# Designing a minibinder for a DUF416 family protein

A glutamate just past the end of a helix stands out on this bacterial DUF416 family protein. Arginines from a 63-residue starting minibinder gather around it, while other binder side chains cover a largely hydrophobic surface nearby.

Target sequence: MFGDKFYKRLAELQPWQQTVYTLALAERMYPNYALFSQASGFGDAKAFRHALDQMWNYLTVKGSRVNLGAILEAFEVYIPEPGKFESYGAYPALDACVALGCAYNSVICRVGEEANDASHASVGTVAGFIEMLEERDLTDEELYEHEYMEAELEFQVELLKRVAHERDSDRILAIRTFAAQDGVSNIGISLEE

Starting binder sequence: MRGRSPSLREFPERFRRLRRELSAAGLDFSRLEVALAVFVLGPEDLTVDAAAEVRRRFRIRRR

Predicted complex (target, then binder):
Amino acid sequence: MFGDKFYKRLAELQPWQQTVYTLALAERMYPNYALFSQASGFGDAKAFRHALDQMWNYLTVKGSRVNLGAILEAFEVYIPEPGKFESYGAYPALDACVALGCAYNSVICRVGEEANDASHASVGTVAGFIEMLEERDLTDEELYEHEYMEAELEFQVELLKRVAHERDSDRILAIRTFAAQDGVSNIGISLEE
Amino acid sequence: MRGRSPSLREFPERFRRLRRELSAAGLDFSRLEVALAVFVLGPEDLTVDAAAEVRRRFRIRRR
Repeated sequence: MFGDKFYKRLAELQPWQQTVYTLALAERMYPNYALFSQASGFGDAKAFRHALDQMWNYLTVKGSRVNLGAILEAFEVYIPEPGKFESYGAYPALDACVALGCAYNSVICRVGEEANDASHASVGTVAGFIEMLEERDLTDEELYEHEYMEAELEFQVELLKRVAHERDSDRILAIRTFAAQDGVSNIGISLEE
Repeated sequence: MRGRSPSLREFPERFRRLRRELSAAGLDFSRLEVALAVFVLGPEDLTVDAAAEVRRRFRIRRR
């Protein structure tokens, strides 16, 4: 999907930029988790929404007092193990949780790979979805040329452009709105009627 | 973890089977609507009637 040049660029982002990048991917994937949670009765979509909102608040509100470690710890019981579920939705739901965890860990641990890991999680969800629609395994070239993968890669290129600026609360809030994509996820899941 | 499951072959097969059953029943489901049913339902629940219920309750959009 993306080559080494793109991921080198992500790794060069400042810590706060990596946080915004990973959080934006989690925001985009939230409807996948929420649908899975509603359908399976597992997890807590409100807890996921709260965790997203607290991270946006952390990034945009001066003097905010957010205990990120406590929020992440409380959320861990809501992360699905896909092998324990029978429906396909458990896999996109896990990938959404990976992106959310990456956003938190980019502040707590700061390993420097969090944006790359979140990017791979989102691309992986789209790739698996394409193979289901096409009823077969696809080569990387076939995946790369698929319209849904093209949309995913274009989204992430635009996201990278938006985060690669000076830190500004209004810009970060605009990135949140961009990431939400009117409530439509990276595979087209929408929670609105 | 790369975010890709080695066992994803079962889901294309479930998709194919449901798509064929819906067609045999004369029901006009888009590929995205079939995918939504596979997303929500386990294999024992992938019926024509359940897929129709899923389509009524949830939304999936072309990108």

All structures and effects described here come from computational prediction, with no binding measured. Each step makes a substitution in the binder and compares it with the working design, the best version so far.

## 1. p.Ile60Asn

Q: Ile60, in the binder's tail, rests against target Phe129, Gly188 and Ile189. What does asparagine do here?

A: It is predicted to weaken binding and is dropped. Asn60 finds no stable partner, and binder Arg59 and Phe58 lose their contacts with target Ser190 and Gln38, respectively. A polar amide probably suits this hydrophobic patch poorly, loosening the tail.

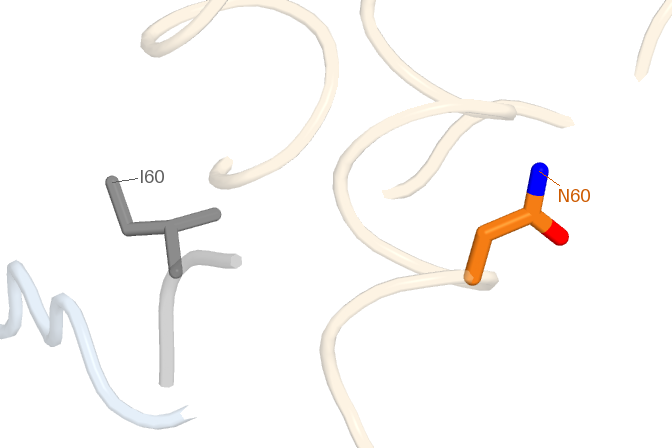
Close-up of p.Ile60Asn, old binder overlaid on the new pose, with the old side chain gray, the new one orange and no target residue (blue in other close-ups) near enough to draw. The close-ups each come from a single predicted structure, whose polar contacts are dashed; a bond that most other predictions lack is treated as absent in the text.

## 2. p.Arg31Val

Q: Arg31, in the binder's second helix, touches target Leu133, hydrogen-bonds to its backbone and forms a salt bridge with Glu135. How does valine compare?

A: The variant ranks far lower and is discarded. Val31 still touches Leu133, but both polar links vanish, and binder Arg59 releases target Ser190. Arginine's reach and charge appear to matter greatly here.

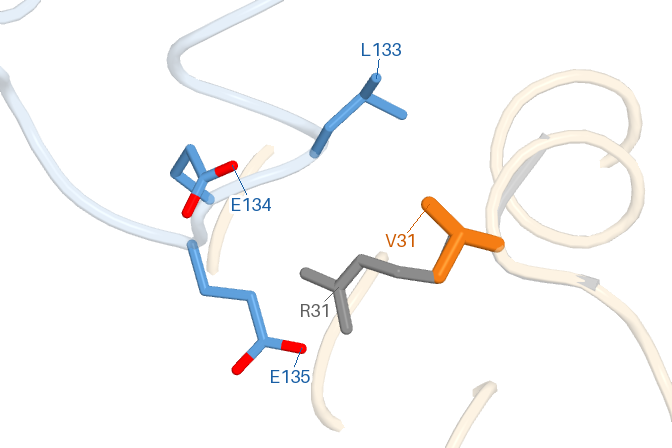
p.Arg31Val beside target Leu133, Glu134 and Glu135.

## 3. p.Arg63Phe

Q: The binder's last residue, Arg63, hydrogen-bonds to target Gln181 and lies near the positively charged Arg28. What follows from a change to phenylalanine?

A: The variant is predicted to bind more tightly and becomes the working design. Phe63 settles against target Ala151, Asn186, Ile187 and Gly188. New packing and relief of charge repulsion probably outweigh the lost hydrogen bond.

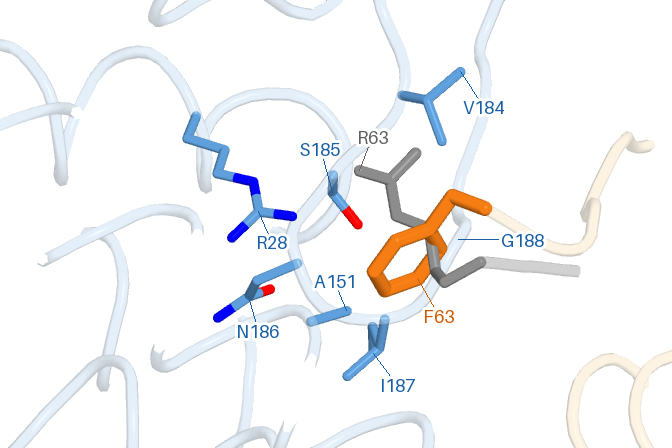
p.Arg63Phe with target Arg28, Ala151 and Val184 through Gly188.

## 4. p.Pro12Met

Q: Pro12, in the binder's first helix, leans on target Met132 and Glu135. How does methionine fare?

A: It ranks about level, so proline stays. Met12 contacts target Glu131 and Arg136 instead, apparently trading one set of packing partners for a comparable one.

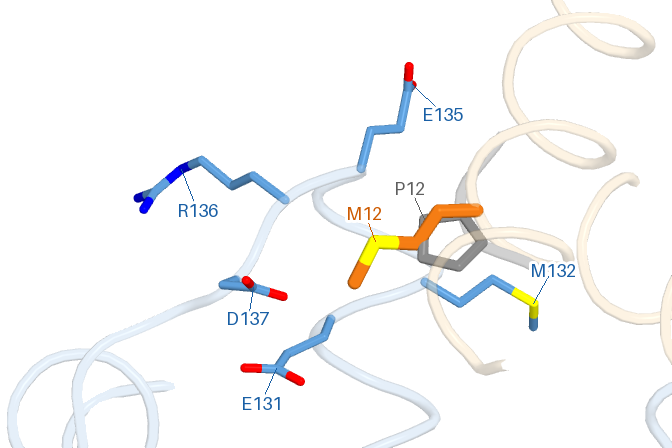
p.Pro12Met with target Glu131, Met132, Glu135 and Arg136.

## 5. p.Pro12Ala

Q: What if the same proline, against target Met132 and Glu135, becomes alanine?

A: This is a poorer predicted binder and is set aside. Ala12 only grazes target Glu131, Met132 and Glu135. Together with the methionine result, this suggests that the position needs enough bulk to reach the target.

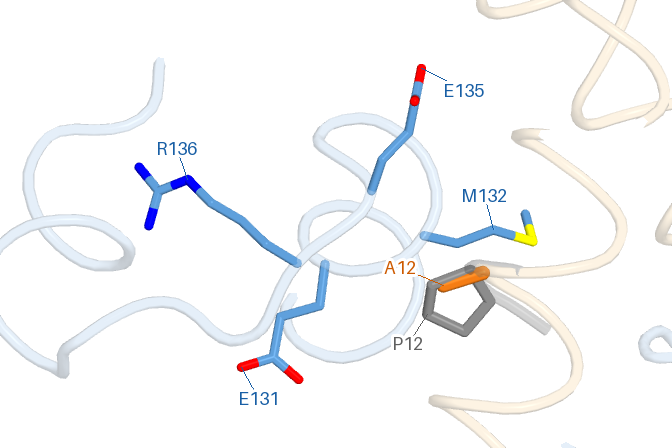
p.Pro12Ala near target Glu131, Met132 and Glu135.

## 6. p.Leu32Tyr

Q: Leu32, in the second helix, sits against target Phe129 and Tyr148. What is the effect of tyrosine?

A: The substitution is predicted to weaken binding, and leucine remains. Tyr32 touches target Leu133 and Tyr148 but leaves Phe129. Although binder Arg31 gains a salt bridge to target Glu134, binder Arg59 and Ile60 lose contact with target Ser190 and Ile189. The larger ring may displace the tail.

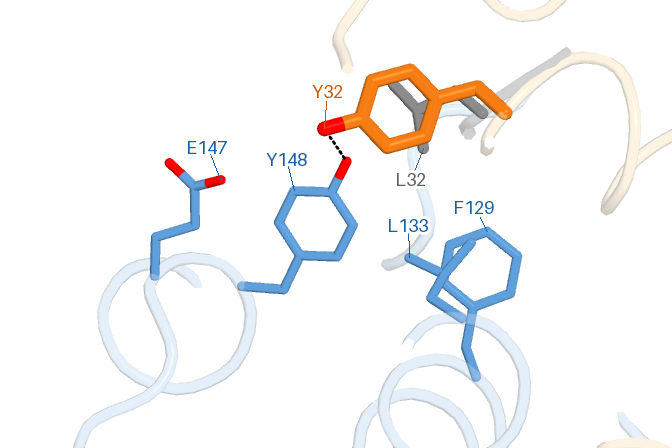
p.Leu32Tyr among target Phe129, Leu133, Glu147 and Tyr148.

## 7. p.Arg59Thr

Q: Arg59, in the tail, touches target Ser190 and shares a backbone hydrogen bond with it. What happens with threonine?

A: Predicted binding is essentially unchanged, and the substitution is not kept. Thr59 preserves both interactions, so the main chain likely matters more than the charge.

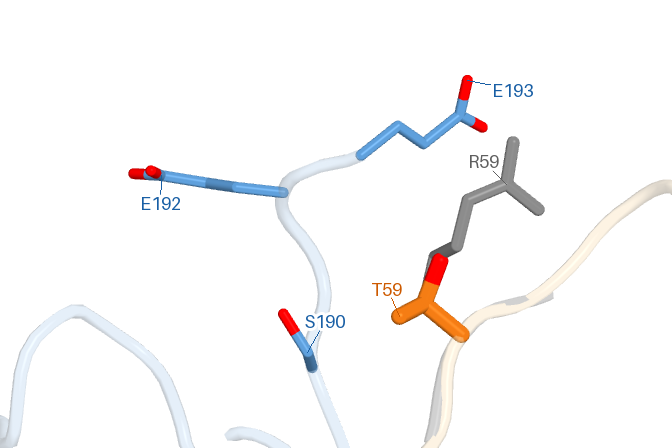
p.Arg59Thr beside target Ser190, Glu192 and Glu193.

## 8. p.Phe15Met

Q: Phe15, in the first helix, lies against target Met132, Leu133 and Glu135. How does methionine perform?

A: The two rank about equally, leaving the working design as it is. Met15 meets the same residues amid some shifts in neighboring contacts, and seems to supply comparable packing.

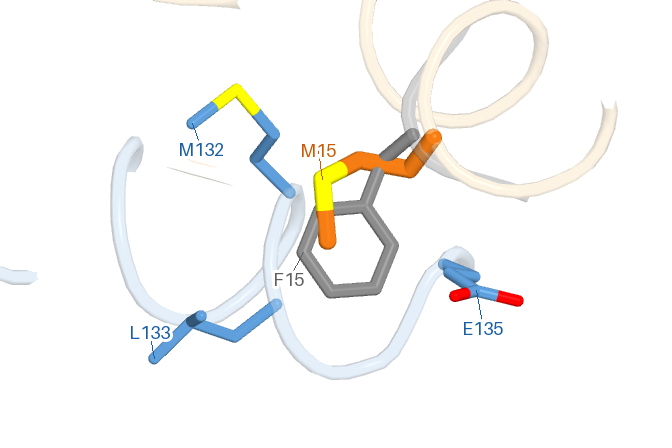
p.Phe15Met against target Met132, Leu133 and Glu135.

## 9. p.Phe15His

Q: What if Phe15, facing target Met132, Leu133 and Glu135, becomes histidine?

A: This substitution is predicted to strengthen binding and joins Phe63 in the working design. His15 retains the packing and adds a hydrogen bond to Glu135. Neither phenylalanine nor methionine offers that bond, making it a plausible source of the gain, though contacts also shift elsewhere.

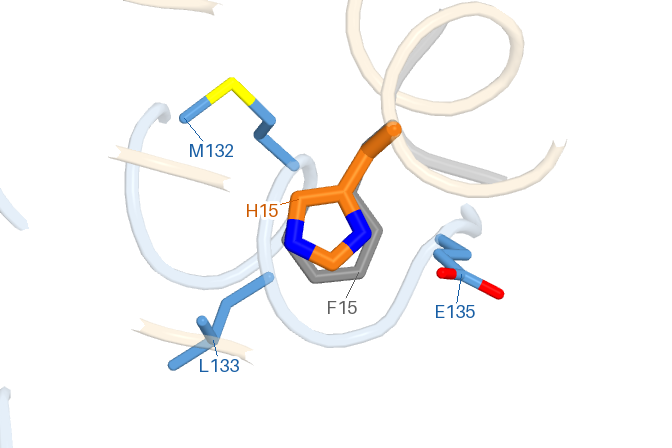
p.Phe15His against target Met132, Leu133 and Glu135.

## 10. p.Arg61His

Q: Arg61, in the tail, touches target Val184 and Ser190, while its backbone hydrogen-bonds to Tyr148 and Gly188. What does histidine change?

A: The ranking hardly moves, and arginine is retained. His61 gives up Ser190 but keeps the rest, suggesting that this position works largely through its backbone.

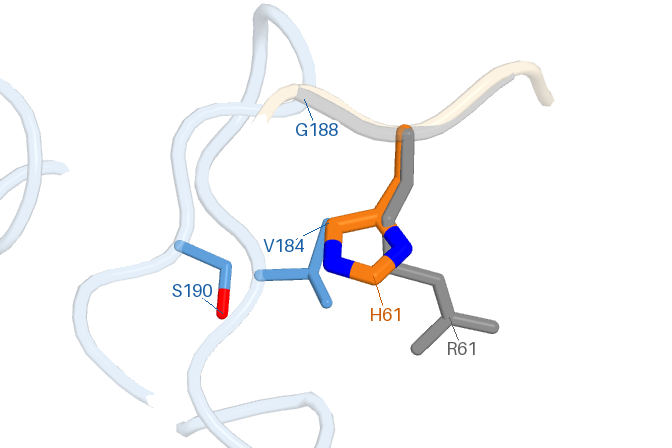
p.Arg61His with target Val184, Gly188 and Ser190.

## 11. p.Phe39Leu

Q: Phe39, in the second helix, nestles among target Asn32, Leu35, Phe36, Tyr88, Gly89, Pro92, Ile187 and Ile189, with backbone hydrogen bonds to Ser87 and Gly89. How does leucine do?

A: It is a comparable predicted binder and is not adopted. Leu39 keeps the backbone bonds but packs only against Tyr88 and Ile189. Contacts gained elsewhere may compensate, though they do not clearly explain why so much lost packing costs so little.

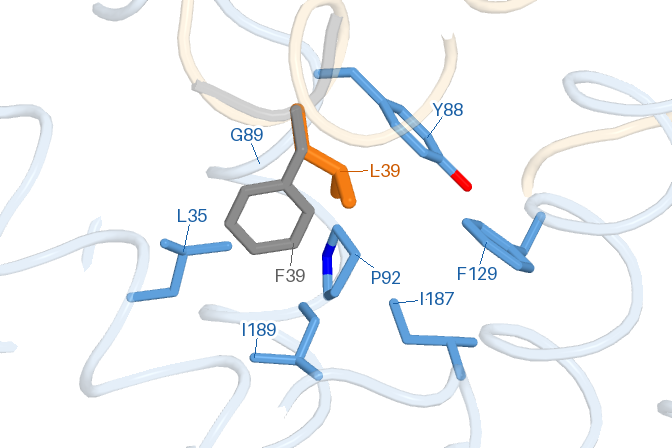
p.Phe39Leu among target Leu35, Tyr88, Gly89, Pro92, Ile187 and Ile189.

## 12. p.Phe58Tyr

Q: Phe58, in the tail, rests on target Leu35 and Gln38. What does tyrosine bring?

A: Predicted binding holds steady, so phenylalanine stays. Tyr58 has the same partners, and its hydroxyl apparently adds nothing.

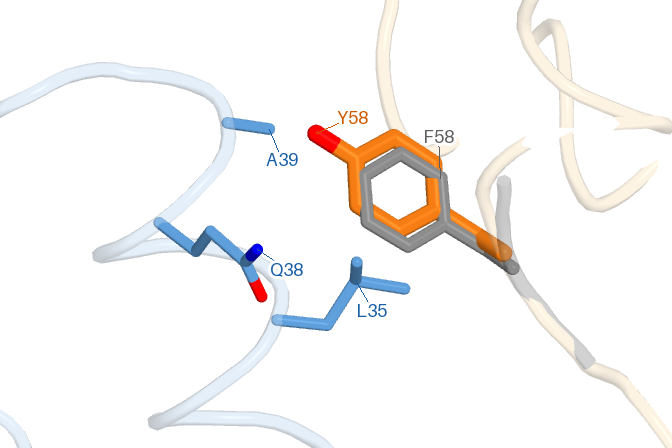
p.Phe58Tyr beside target Leu35, Gln38 and Ala39.

## 13. p.Leu8Gln

Q: Leu8, in the first helix, touches target Tyr91. What comes of placing glutamine there?

A: The variant ranks much the same and is passed over. Gln8 also lies against Tyr91, so this contact seems to tolerate a polar side chain.

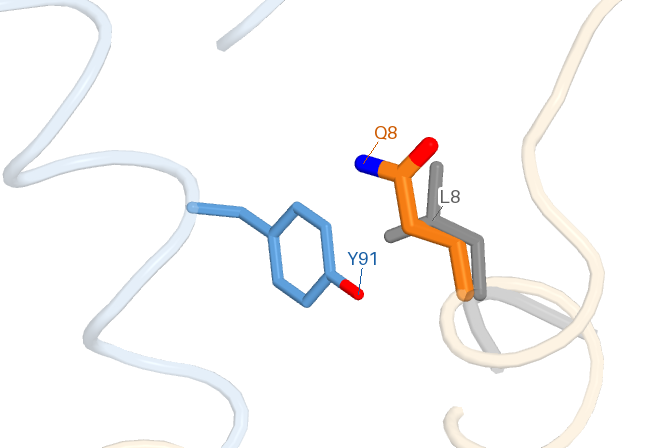
p.Leu8Gln next to target Tyr91.

## 14. p.Arg16Lys

Q: Arg16, in the first helix, engages target Glu135 through packing, a salt bridge and a hydrogen bond to the glutamate's backbone. How does lysine compare?

A: No clear change in binding is predicted, and arginine remains. Lys16 keeps only the packing. The lost links may be dispensable because other binder residues also engage Glu135.

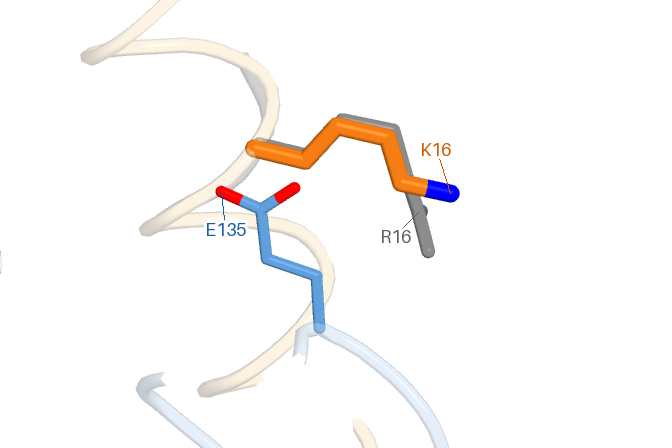
p.Arg16Lys next to target Glu135.

## 15. p.Arg14Phe

Q: Arg14, in the first helix, hydrogen-bonds to the backbone of target Glu86. What does phenylalanine do in its place?

A: It ranks on a par with the working design and is left out. Phe14 makes no lasting target contact, but binder Ser5 gains hydrogen bonds to the backbones of target Gly83 and Phe85, perhaps offsetting the loss.

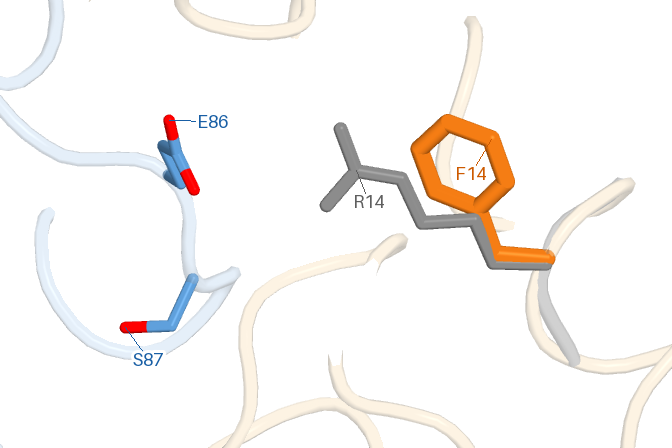
p.Arg14Phe near target Glu86 and Ser87.

## 16. p.Met1Tyr

Q: Met1, at the binder's N-terminus, just brushes target Ala127. What is the result with tyrosine?

A: Predicted binding stays about the same, and methionine is kept. Tyr1 merely skims target Gly124, so this end probably contributes little.

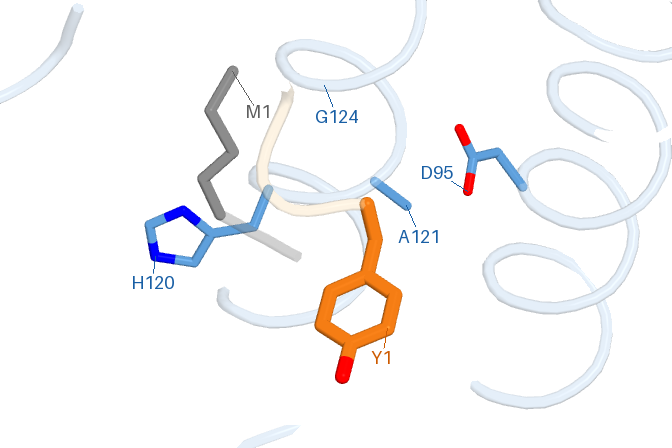
p.Met1Tyr, old binder overlaid on the new pose, near target Asp95, His120, Ala121 and Gly124.

## 17. p.Leu8Met

Q: What happens when Leu8, against target Tyr91, becomes methionine?

A: The ranking is again similar, and leucine stays. Met8 maintains the Tyr91 contact, as glutamine does, pointing to a permissive position.

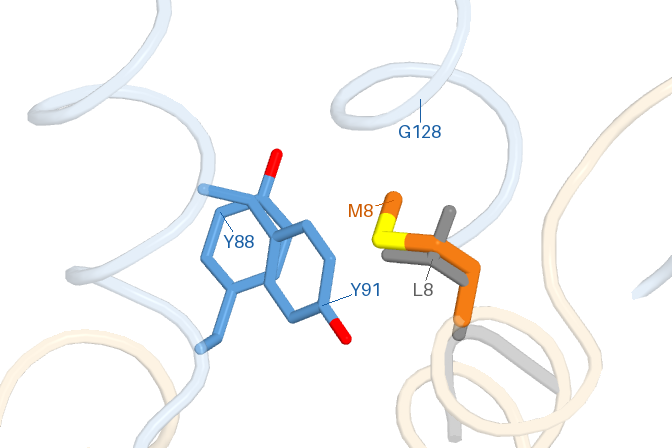
p.Leu8Met with target Tyr88, Tyr91 and Gly128.

## The resulting design

The best design carries p.Arg63Phe and p.Phe15His. It ranks far higher than the starting binder, and its interface is predicted with confidence.

Final binder sequence: MRGRSPSLREFPERHRRLRRELSAAGLDFSRLEVALAVFVLGPEDLTVDAAAEVRRRFRIRRF

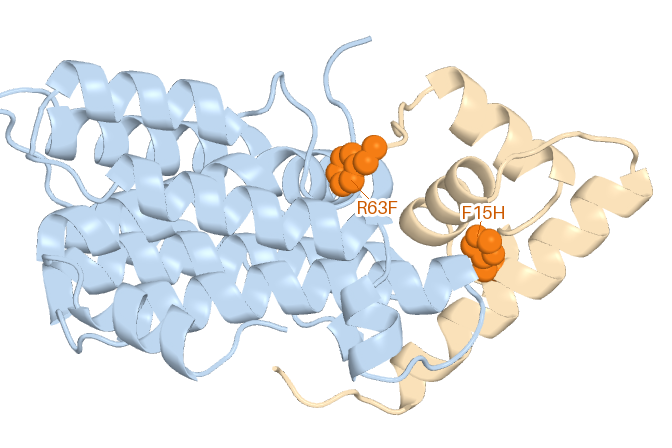
The whole final complex, with the target pale blue, the binder pale orange and the side chains that differ from the start as orange spheres.

## What this target wants from a binder

Around target Leu133 and Glu135, the predictions favor side chains that combine reach with polar bonding: arginine at binder position 31 and histidine at 15. Position 12 does best with enough bulk to touch the target, as proline or methionine provides.

Near target Phe129, Tyr148 and the loop from Asn186 to Ile189, the predictions favor hydrophobic packing from binder Leu32, Ile60 and Phe63. Binder positions 39, 59 and 61 supply backbone hydrogen bonds that survive the substitutions tried, with phenylalanine or leucine serving at 39. Positions 1, 8, 14, 16 and 58 also tolerate the alternatives tested.

The predictions argue above all against a short, nonpolar residue at binder position 31. They also disfavor alanine at 12, a bulky tyrosine at 32, a polar amide at 60 and a positive charge at 63, close to target Arg28.